The target is a bacterial sulfotransferase family protein: MSDLGTRPKILALWSAPRSRSTAFFRMMCERGDFQVLHEPFSYLAEFGQVEVDGEQRRTEADVLAAMRTTAGRSPLFFKDTTDERYPGVLADRRFLGEDAAHTFIIRHPAETIASYHAVNPDVRRHQIGFEAQYELFQAAWEATGRTPVVIDGNDLVERPEAVVEAYARATGIPYLEKALSWQPESRKEWRPSERWHSDVSTSSGFTAERRKHDVDVASHPVLGGYLEHHLPFYEKLRAHRLAV

The starting binder is a nanobody, numbered sequentially along its chain: QVQLVESGGGSVQAGGSLRLSCAASGQTFSLLLLGWFRQAPGKEREGVAALLTIVGTPYYADSVKGRFTVSLDNAKNTVYLQMNSLKPEDTALYYCAASSLWFRPWTRPSFYSYWGQGTQVTVSA

A model of the two together, with the target as the first chain:
């Protein structure tokens, strides 16, 4: 069915850190039918301000307003991470229920914790991100009355055509097979650098994801507790993942 | 809040090479798309090359593919345009441009929020 409101004005992808959302982000850039914005809320939380549409924004409300303006010109996709809680987003019922379609990508917390710890040994429990991700999922569900779309990040890598087609159907956007031209072989050539985007040097998360992680999260004296805390939230999200 | 400064322009004979630099300063962490544009006398400003910073994907106009290479030095917040096998048709004022949004076509100047002052490239026959 195609009618008014089938294609969202704003399409959001929410991810706990390290859940393979960058692969999805690259696909959305290759489509050509969306303006694309990278992690505005996470950048705002980290740096106290973020540039959207030519101006610095200093609050979540300002970012939300800028997104609405930007989306008025053509459809807007953004991805963001739930390493922080976003109270301004959670409080904006219109954004949760009407302005944007909220979608979610997940990966098993044992994998994401290991990956995050490899690039930031000081990672804290809340930053693992599944609790905040689930809170957003619930808020979006409550605002719309419909279960938000959830995709599995490993399914995306293993069966990209099936996952992206199911996602497109569920969100009302066209399936554009040509946007998948960077298949798994080309993904290993992703060499993003966080330093261009920051005047403050931070550890690069993406380059560290290429290494296998030897830490046994479940038996680790600290990380085991992180896994125990976040696993129930992951499992609740996973129960709604698109079948592929 | 973001300032872009180009350098490296000059005069060169056909077949020669030049490397343009664009130093970015200010709040650069959210810049997603970095582009190079050029404008020859009497012509419209046209897209030459662009870089999607998060994944490192370059884009090129057909007229420069295989001759020009865009790259980024994150430590210096500097984007480069390496121009090889230059032709008289490449003579133009070259501009660096940036946006926090990615969009297609990457060649539309109106989509970029920040612009440099330009650096002249002159290629003699």
């Amino acid at each position: 069915m195609s009618d008014l409101g089938t294609r969202p004005k704003i399409l959001a992808l929410w991810s706990a850190p390290r859940s393979r959302s960058t692969a999805f982000f690259r696909m959305m850039c290759e489509r050509g039918d969306f303006q694309v914005l990278h992690e505005p809320f996470s950048y705002l939380a980290e740096f106290g301000q973020v540039e959207v549409d030519g101006e610095q924004r200093r609050t979540e409300a300002d970012v939300l307003a800028a997104m609405r303006t930007t989306a008025g010109r053509s459809p807007l996709f953004f991805k963001d991470t739930t390493d922080e809680r976003y109270p301004g987003v959670l409080a904006d019922r219109r954004f949760l229920g009407e302005d944007a379609a909220h979608t979610f990508i997940i990966r098993h917390p044992a994998e994401t914790i290991a990956s995050y710890h490899a690039v930031n040994p000081d990672v804290r429990r809340h930053q693992i991100g599944f609790e905040a991700q689930y809170e957003l999922f619930q808020a979006a569900w409550e605002a719309t009355g419909r279960t938000p779309v959830v995709i599995d990040g490993n399914d995306l890598v293993e069966r990209p055509e099936a996952v992206v087609e199911a996602y497109a159907r569920a969100t009302g956007i066209p399936y554009l097979e040509k946007a998948l031209s960077w298949q798994p072989e080309s993904r290993k050539e992703w060499r993003p650098s966080e330093r261009w985007h920051s005047d403050v040097s931070t550890s690069s998360g993406f380059t560290a994801e290429r290494r296998k992680h030897d830490v046994d999260v479940a038996s680790h004296p600290v990380l085991g507790g992180y896994l125990e805390h976040h696993l129930p939230f992951y499992e609740k999200l996973r129960a709604h993942r698109l079948a592929v | 809040q973001v300032q872009l400064v180009e350098s490296g322009g000059g005069s060169v004979q056909a077949g020669g090479s030049l490397r343009l630099s664009c130093a970015a300063s200010g709040q650069t962490f959210s810049l997603l798309l970095l582009g190079w544009f050029r404008q020859a006398p009497g012509k419209e400003r046209e897209g030459v090359a662009a870089l999607l910073t998060i994944v490192g994907t370059p884009y090129y106009a057909d007229s420069v593919k295989g001759r020009f290479t865009v790259s980024l030095d994150n430590a210096k917040n500097t984007v480069y345009l390496q121009m090889n096998s230059l032709k008289p048709e490449d003579t133009a004022l070259y501009y660096c441009a940036a946006s926090s949004l990615w969009f297609r076509p990457w060649t539309r100047p109106s989509f970029y929020s920040y612009w440099g002052q330009g650096t002249q490239v002159t290629v003699s026959a």

All structures and binding outcomes here are predicted from computer models, not measured.

What happens to predicted binding with I54→T, at a CDR2 residue that packs against target F25 and H38? It deteriorates, and the mutant has no reliable pose. Threonine, smaller and more polar, probably covers these rings less well.

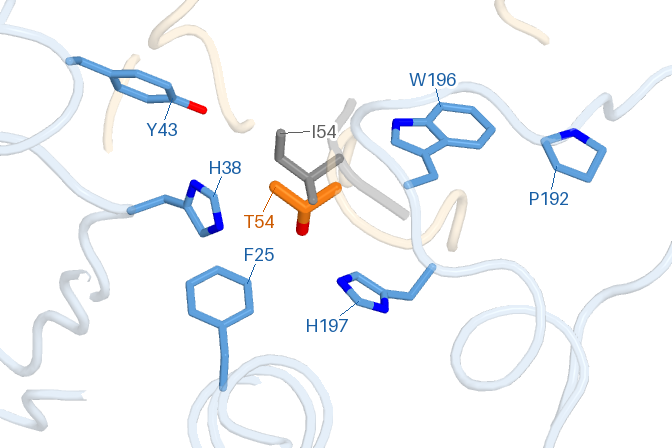
I54→T near target F25 and H38, with the old side chain gray, the new one orange and target residues blue. These views use one predicted model apiece and draw its polar contacts as dashes; the text follows the consensus of the predictions, so the two can differ.

I'm tempted to drop L31→Y, since this CDR1 leucine only grazes target E51. Would I miss a better binder? No, predicted binding declines sharply, and the model cannot place the mutant confidently. Tyrosine's ring may not fit here.

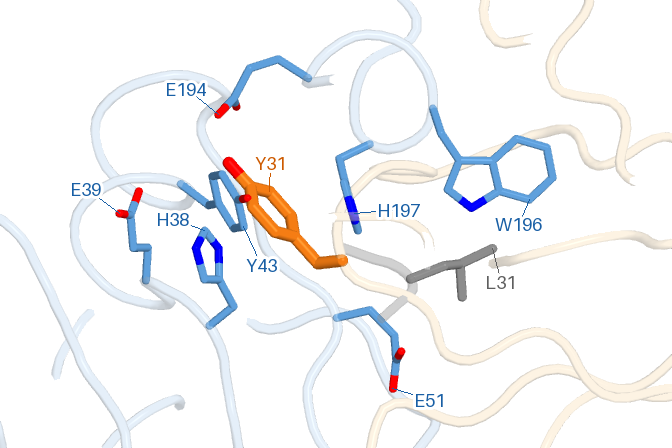
L31→Y overlaid on the reference pose, near target H38, Y43 and E51.

Can you explain what S100→M does, given that this CDR3 serine hydrogen-bonds to the side chain and backbone of target E51? It severely impairs modelled binding, leaving no dependable pose. Methionine lacks the hydroxyl and probably crowds a tight polar site.

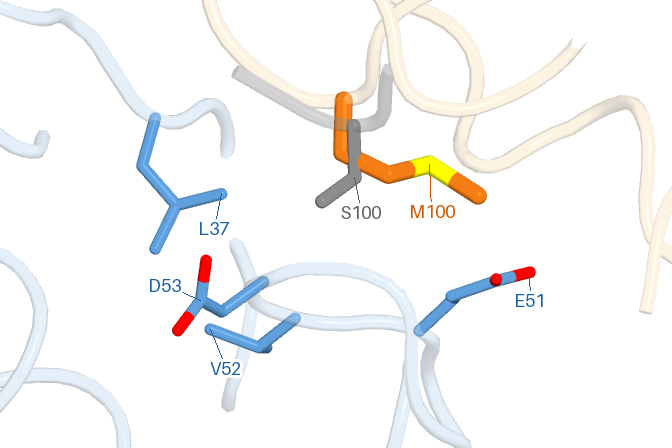
S100→M beside target E51, V52 and D53.

Are V55→L and Y114→F together likely to be harmful, when V55 in CDR2 rests on target R26 and Y114 in CDR3 on target E51? No, they are predicted to help, and this mutant becomes the reference. L55 additionally reaches target F25, and F114 reaches target G54. Binder S30, S100 and S113 gain hydrogen bonds to the target backbone at E51, D53 and G54, respectively. Leucine's longer reach plausibly contributes, but neither swap is tested alone.

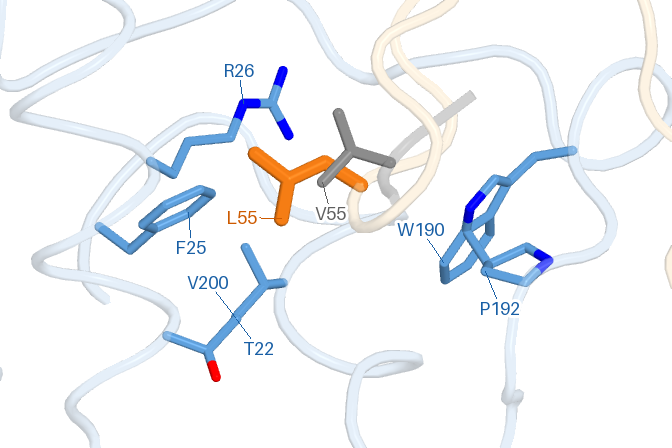
V55→L near target F25 and R26.

Do L32→K and W102→Q make a weaker binder? L32 in CDR1 packs on target F25 and H38, while W102 in CDR3 packs and hydrogen-bonds at target C29 and V36. The prediction is yes, far weaker, with no convincing pose. Both swaps put polar groups in place of greasy packing surface, so either could be responsible.

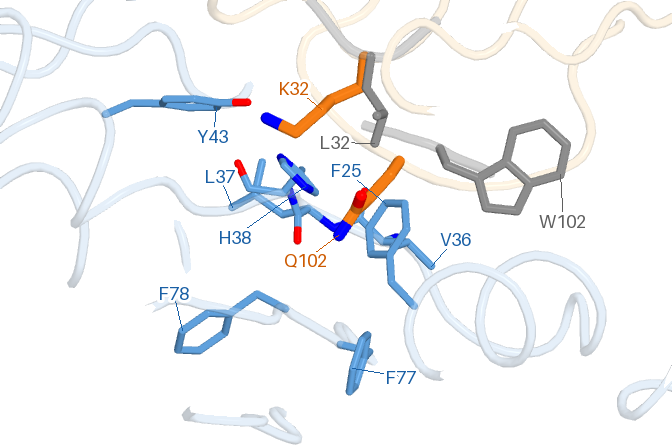
L32→K and W102→Q overlaid on the reference pose, near target F25, V36 and H38.

Could you let me know whether L52→A, at a CDR2 residue lying against target C29, is likely to hurt? Yes, it is expected to hurt badly, and the pose becomes uncertain. Alanine may be too small to fill the space or support the loop.

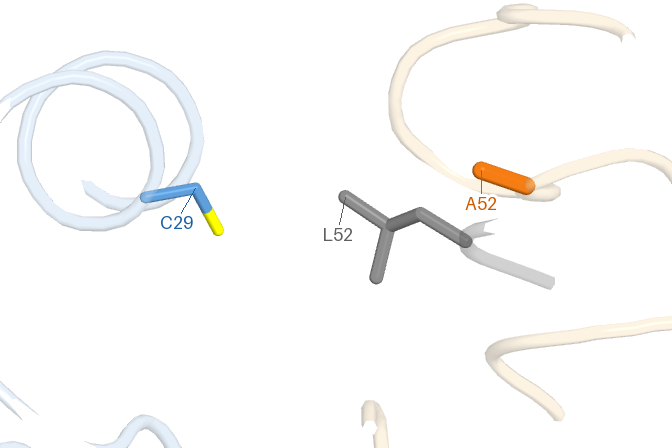
L52→A beside target C29.

What happens with L55→A, where the leucine covers target F25 and R26? Predicted binding deteriorates greatly. A55 keeps only R26. Binder Q27 gains a hydrogen bond to target Q49, but CDR1 loses contacts with target V50, E51 and Q56. Reaching F25 seems to help seat the binder.

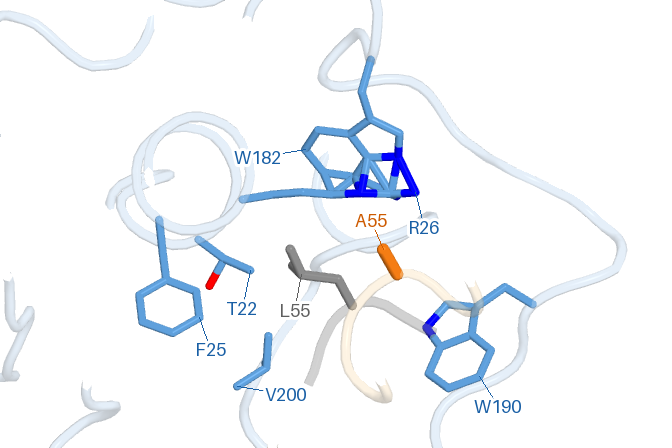
L55→A near target F25 and R26.

Would skipping L101→F, at a CDR3 residue that packs on target L37 and T70, mean missing a better binder? No, modelled binding falls steeply. F101 adds contacts with target V52, D53 and L76, but binder S100 loses its hydrogen bond to the D53 backbone. The ring may disturb its neighbour, costing more than the added packing returns.

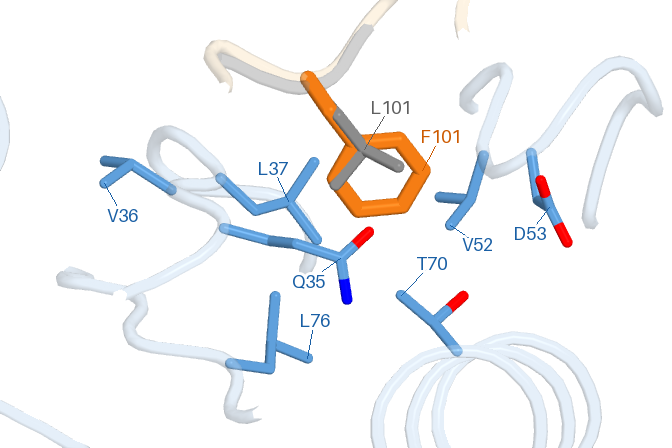
L101→F among target L37, V52, D53, T70 and L76.

What does L32→P do, replacing the leucine against target F25 and H38? It strongly impairs predicted binding, and no trustworthy pose emerges. Proline has less reach and restricts the backbone, so it could spoil both the packing and CDR1's shape.

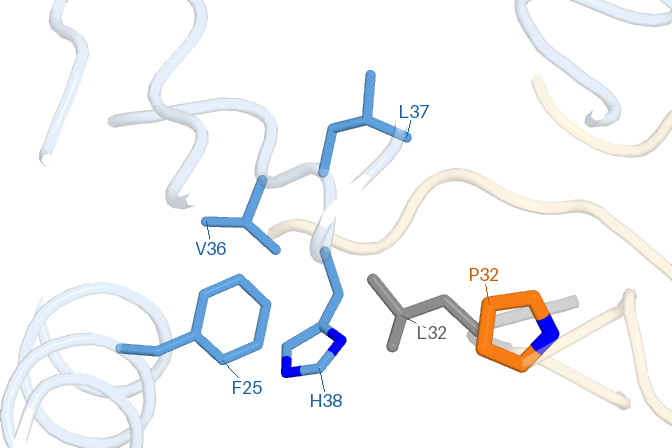
L32→P near target F25 and H38.

Is T53→D likely to be harmful, when this CDR2 threonine only brushes target W190? Yes, it is predicted to be. D53 makes no lasting target contact. Binder Q27 gains a hydrogen bond to target Q49, while binder F29 leaves target V50. An unpartnered charge may be costly, though the contacts give no clear explanation.

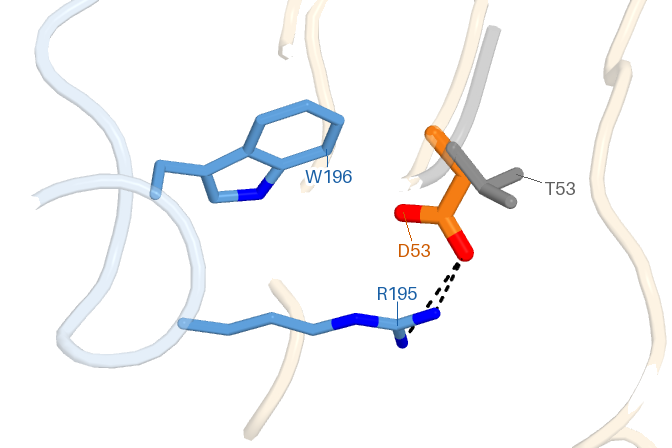
T53→D near target R195 and W196.

Do S100→A and L101→I weaken the binder, given that S100 hydrogen-bonds to target E51 and D53, and L101 packs on target L37 and T70? Yes, greatly, in the model. A100 bonds to E51 only through its own backbone, and I101 merely skims the target. Binder R104 loses its salt bridge to target E30, and binder F29 leaves target V50. The missing hydroxyl and isoleucine's different branching could each contribute.

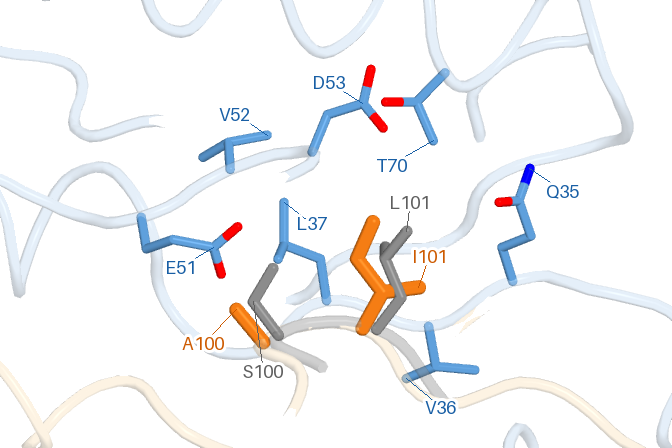
S100→A and L101→I near target L37, E51, D53 and T70.

Could you tell me whether L52→N, replacing the leucine against target C29, is likely to hurt? No, it is expected to help, and the mutant becomes the reference. The pose shifts: N52 scarcely meets C29, binder L55 takes up that packing, and binder P58 leaves target E185. Unlike alanine, asparagine is near leucine's size, so moderate bulk may matter more here than greasiness.

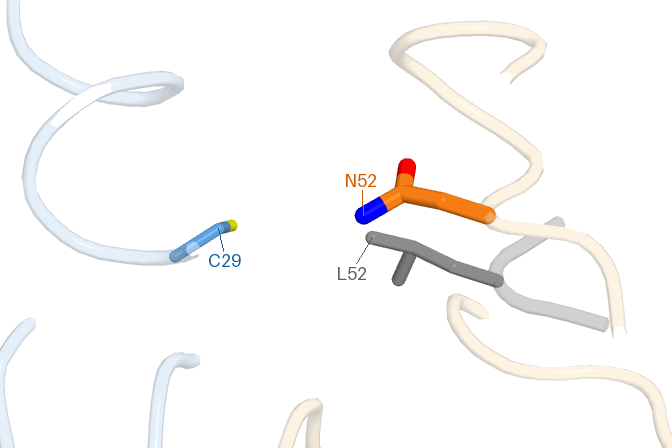
L52→N beside target C29.

What happens with S100→L, at the serine bonded to target E51 and D53? Predicted binding deteriorates drastically, and the mutant finds no secure pose. Like methionine, leucine probably crowds the site while offering no side-chain hydrogen bond.

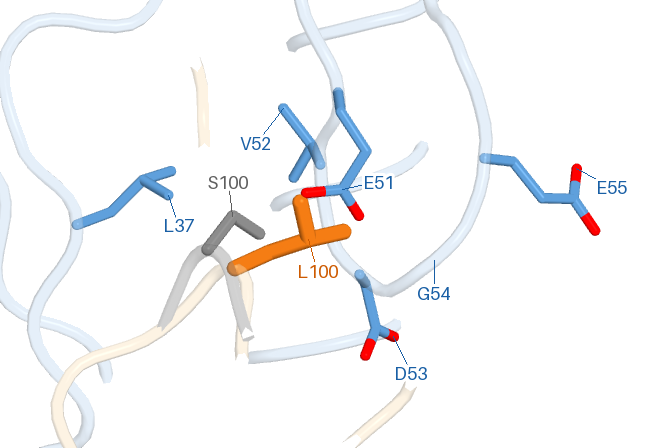
S100→L overlaid on the reference pose, near target E51 and D53.

I'm tempted to leave out S100→T, another swap at the serine bonded to target E51 and D53. Would I miss a better binder? No, computed binding drops heavily. T100 still bonds to the E51 backbone, but the bonds to the E51 side chain and D53 disappear. The pose shifts, and binder S30 and L101 lose their contacts with target E51 and D53, respectively. Even one extra methyl group appears to be too much.

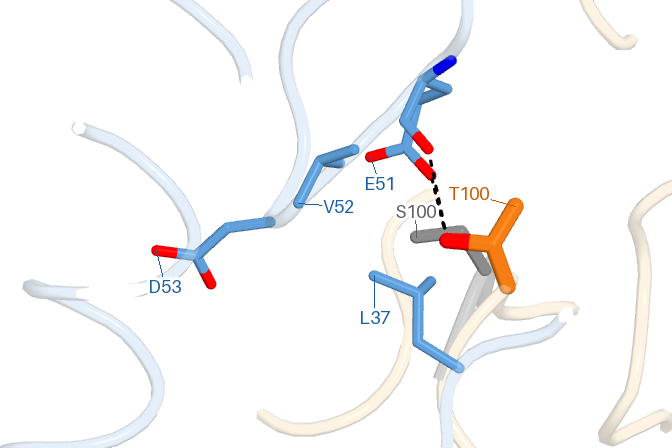
S100→T beside target E51, V52 and D53.

What does F111→Q do, at a CDR3 position with no steady target contact? It enhances predicted binding, and the mutant becomes the reference. Q111 makes no steady contact either, so the interface does not explain the gain. An effect on loop shape is one possibility.

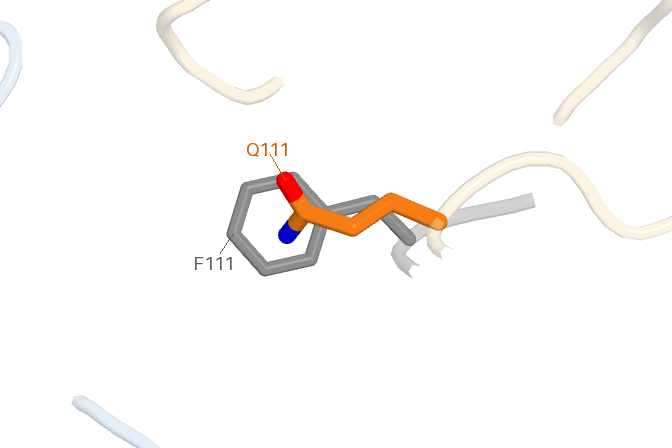
F111→Q, with no target residue close enough to be drawn.

Is L55→S likely to be harmful, now that the leucine spans target F25, R26 and C29? Yes, modelled binding weakens. S55 stays against R26 and hydrogen-bonds to it through its own backbone, but loses F25 and C29. As with alanine, the side chain seems too short for this patch.

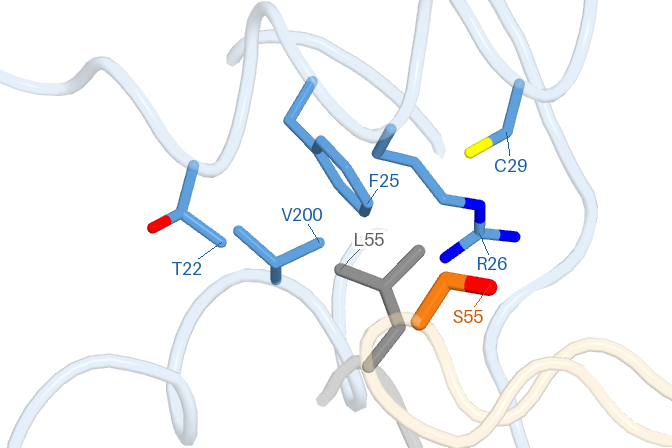
L55→S near target F25, R26 and C29.

Do S30→L and N52→W make a weaker binder? S30 in CDR1 packs on target Y43 and bonds to the target E51 backbone, while N52 lightly touches target C29. Yes, a much weaker one is predicted, with no reliable pose. Both swaps add bulk and leucine removes a hydroxyl, but their effects cannot be separated.

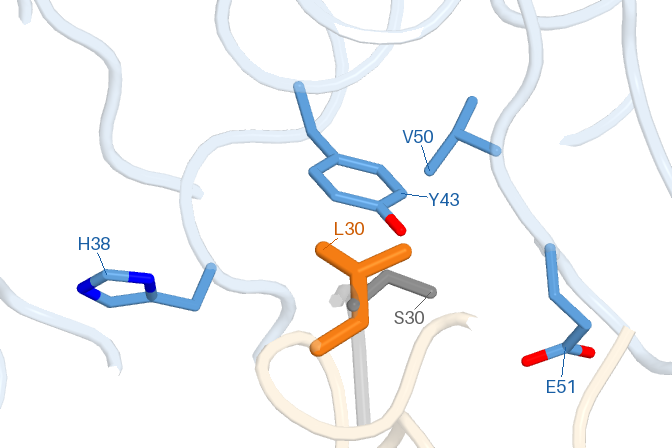
S30→L near target Y43, V50 and E51.

The best design carries L52→N, V55→L, F111→Q and Y114→F, and is predicted to bind far better than the start, with a confidently modelled interface: QVQLVESGGGSVQAGGSLRLSCAASGQTFSLLLLGWFRQAPGKEREGVAALNTILGTPYYADSVKGRFTVSLDNAKNTVYLQMNSLKPEDTALYYCAASSLWFRPWTRPSQYSFWGQGTQVTVSA

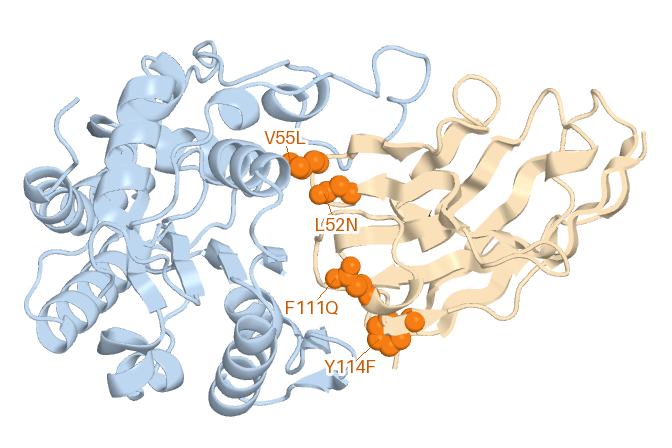
The final complex, with the target pale blue, the binder pale orange and side chains that differ from the start as orange spheres.

Against this target, the predictions favor hydrophobic cover around its F25, supplied by binder L32, I54 and L55, with L55 long enough to span target R26 and C29 too. They favor small, polar contacts along target E51 to G54: serine at binder 100 above all, supported by S30 and S113, with F114 packing alongside. Binder L101 suits target L37 and T70, and W102 lies against target C29 and V36, although it was never changed alone. Away from the main contacts, the models prefer asparagine at binder 52 and glutamine at 111.

The predictions argue against shortening binder 52, 54 or 55, enlarging 100, and placing aromatic rings at 31 or 101, proline at 32 or aspartate at 53. Extra contacts seem to offer little when they disturb the hydrogen bonds to target E51 and D53.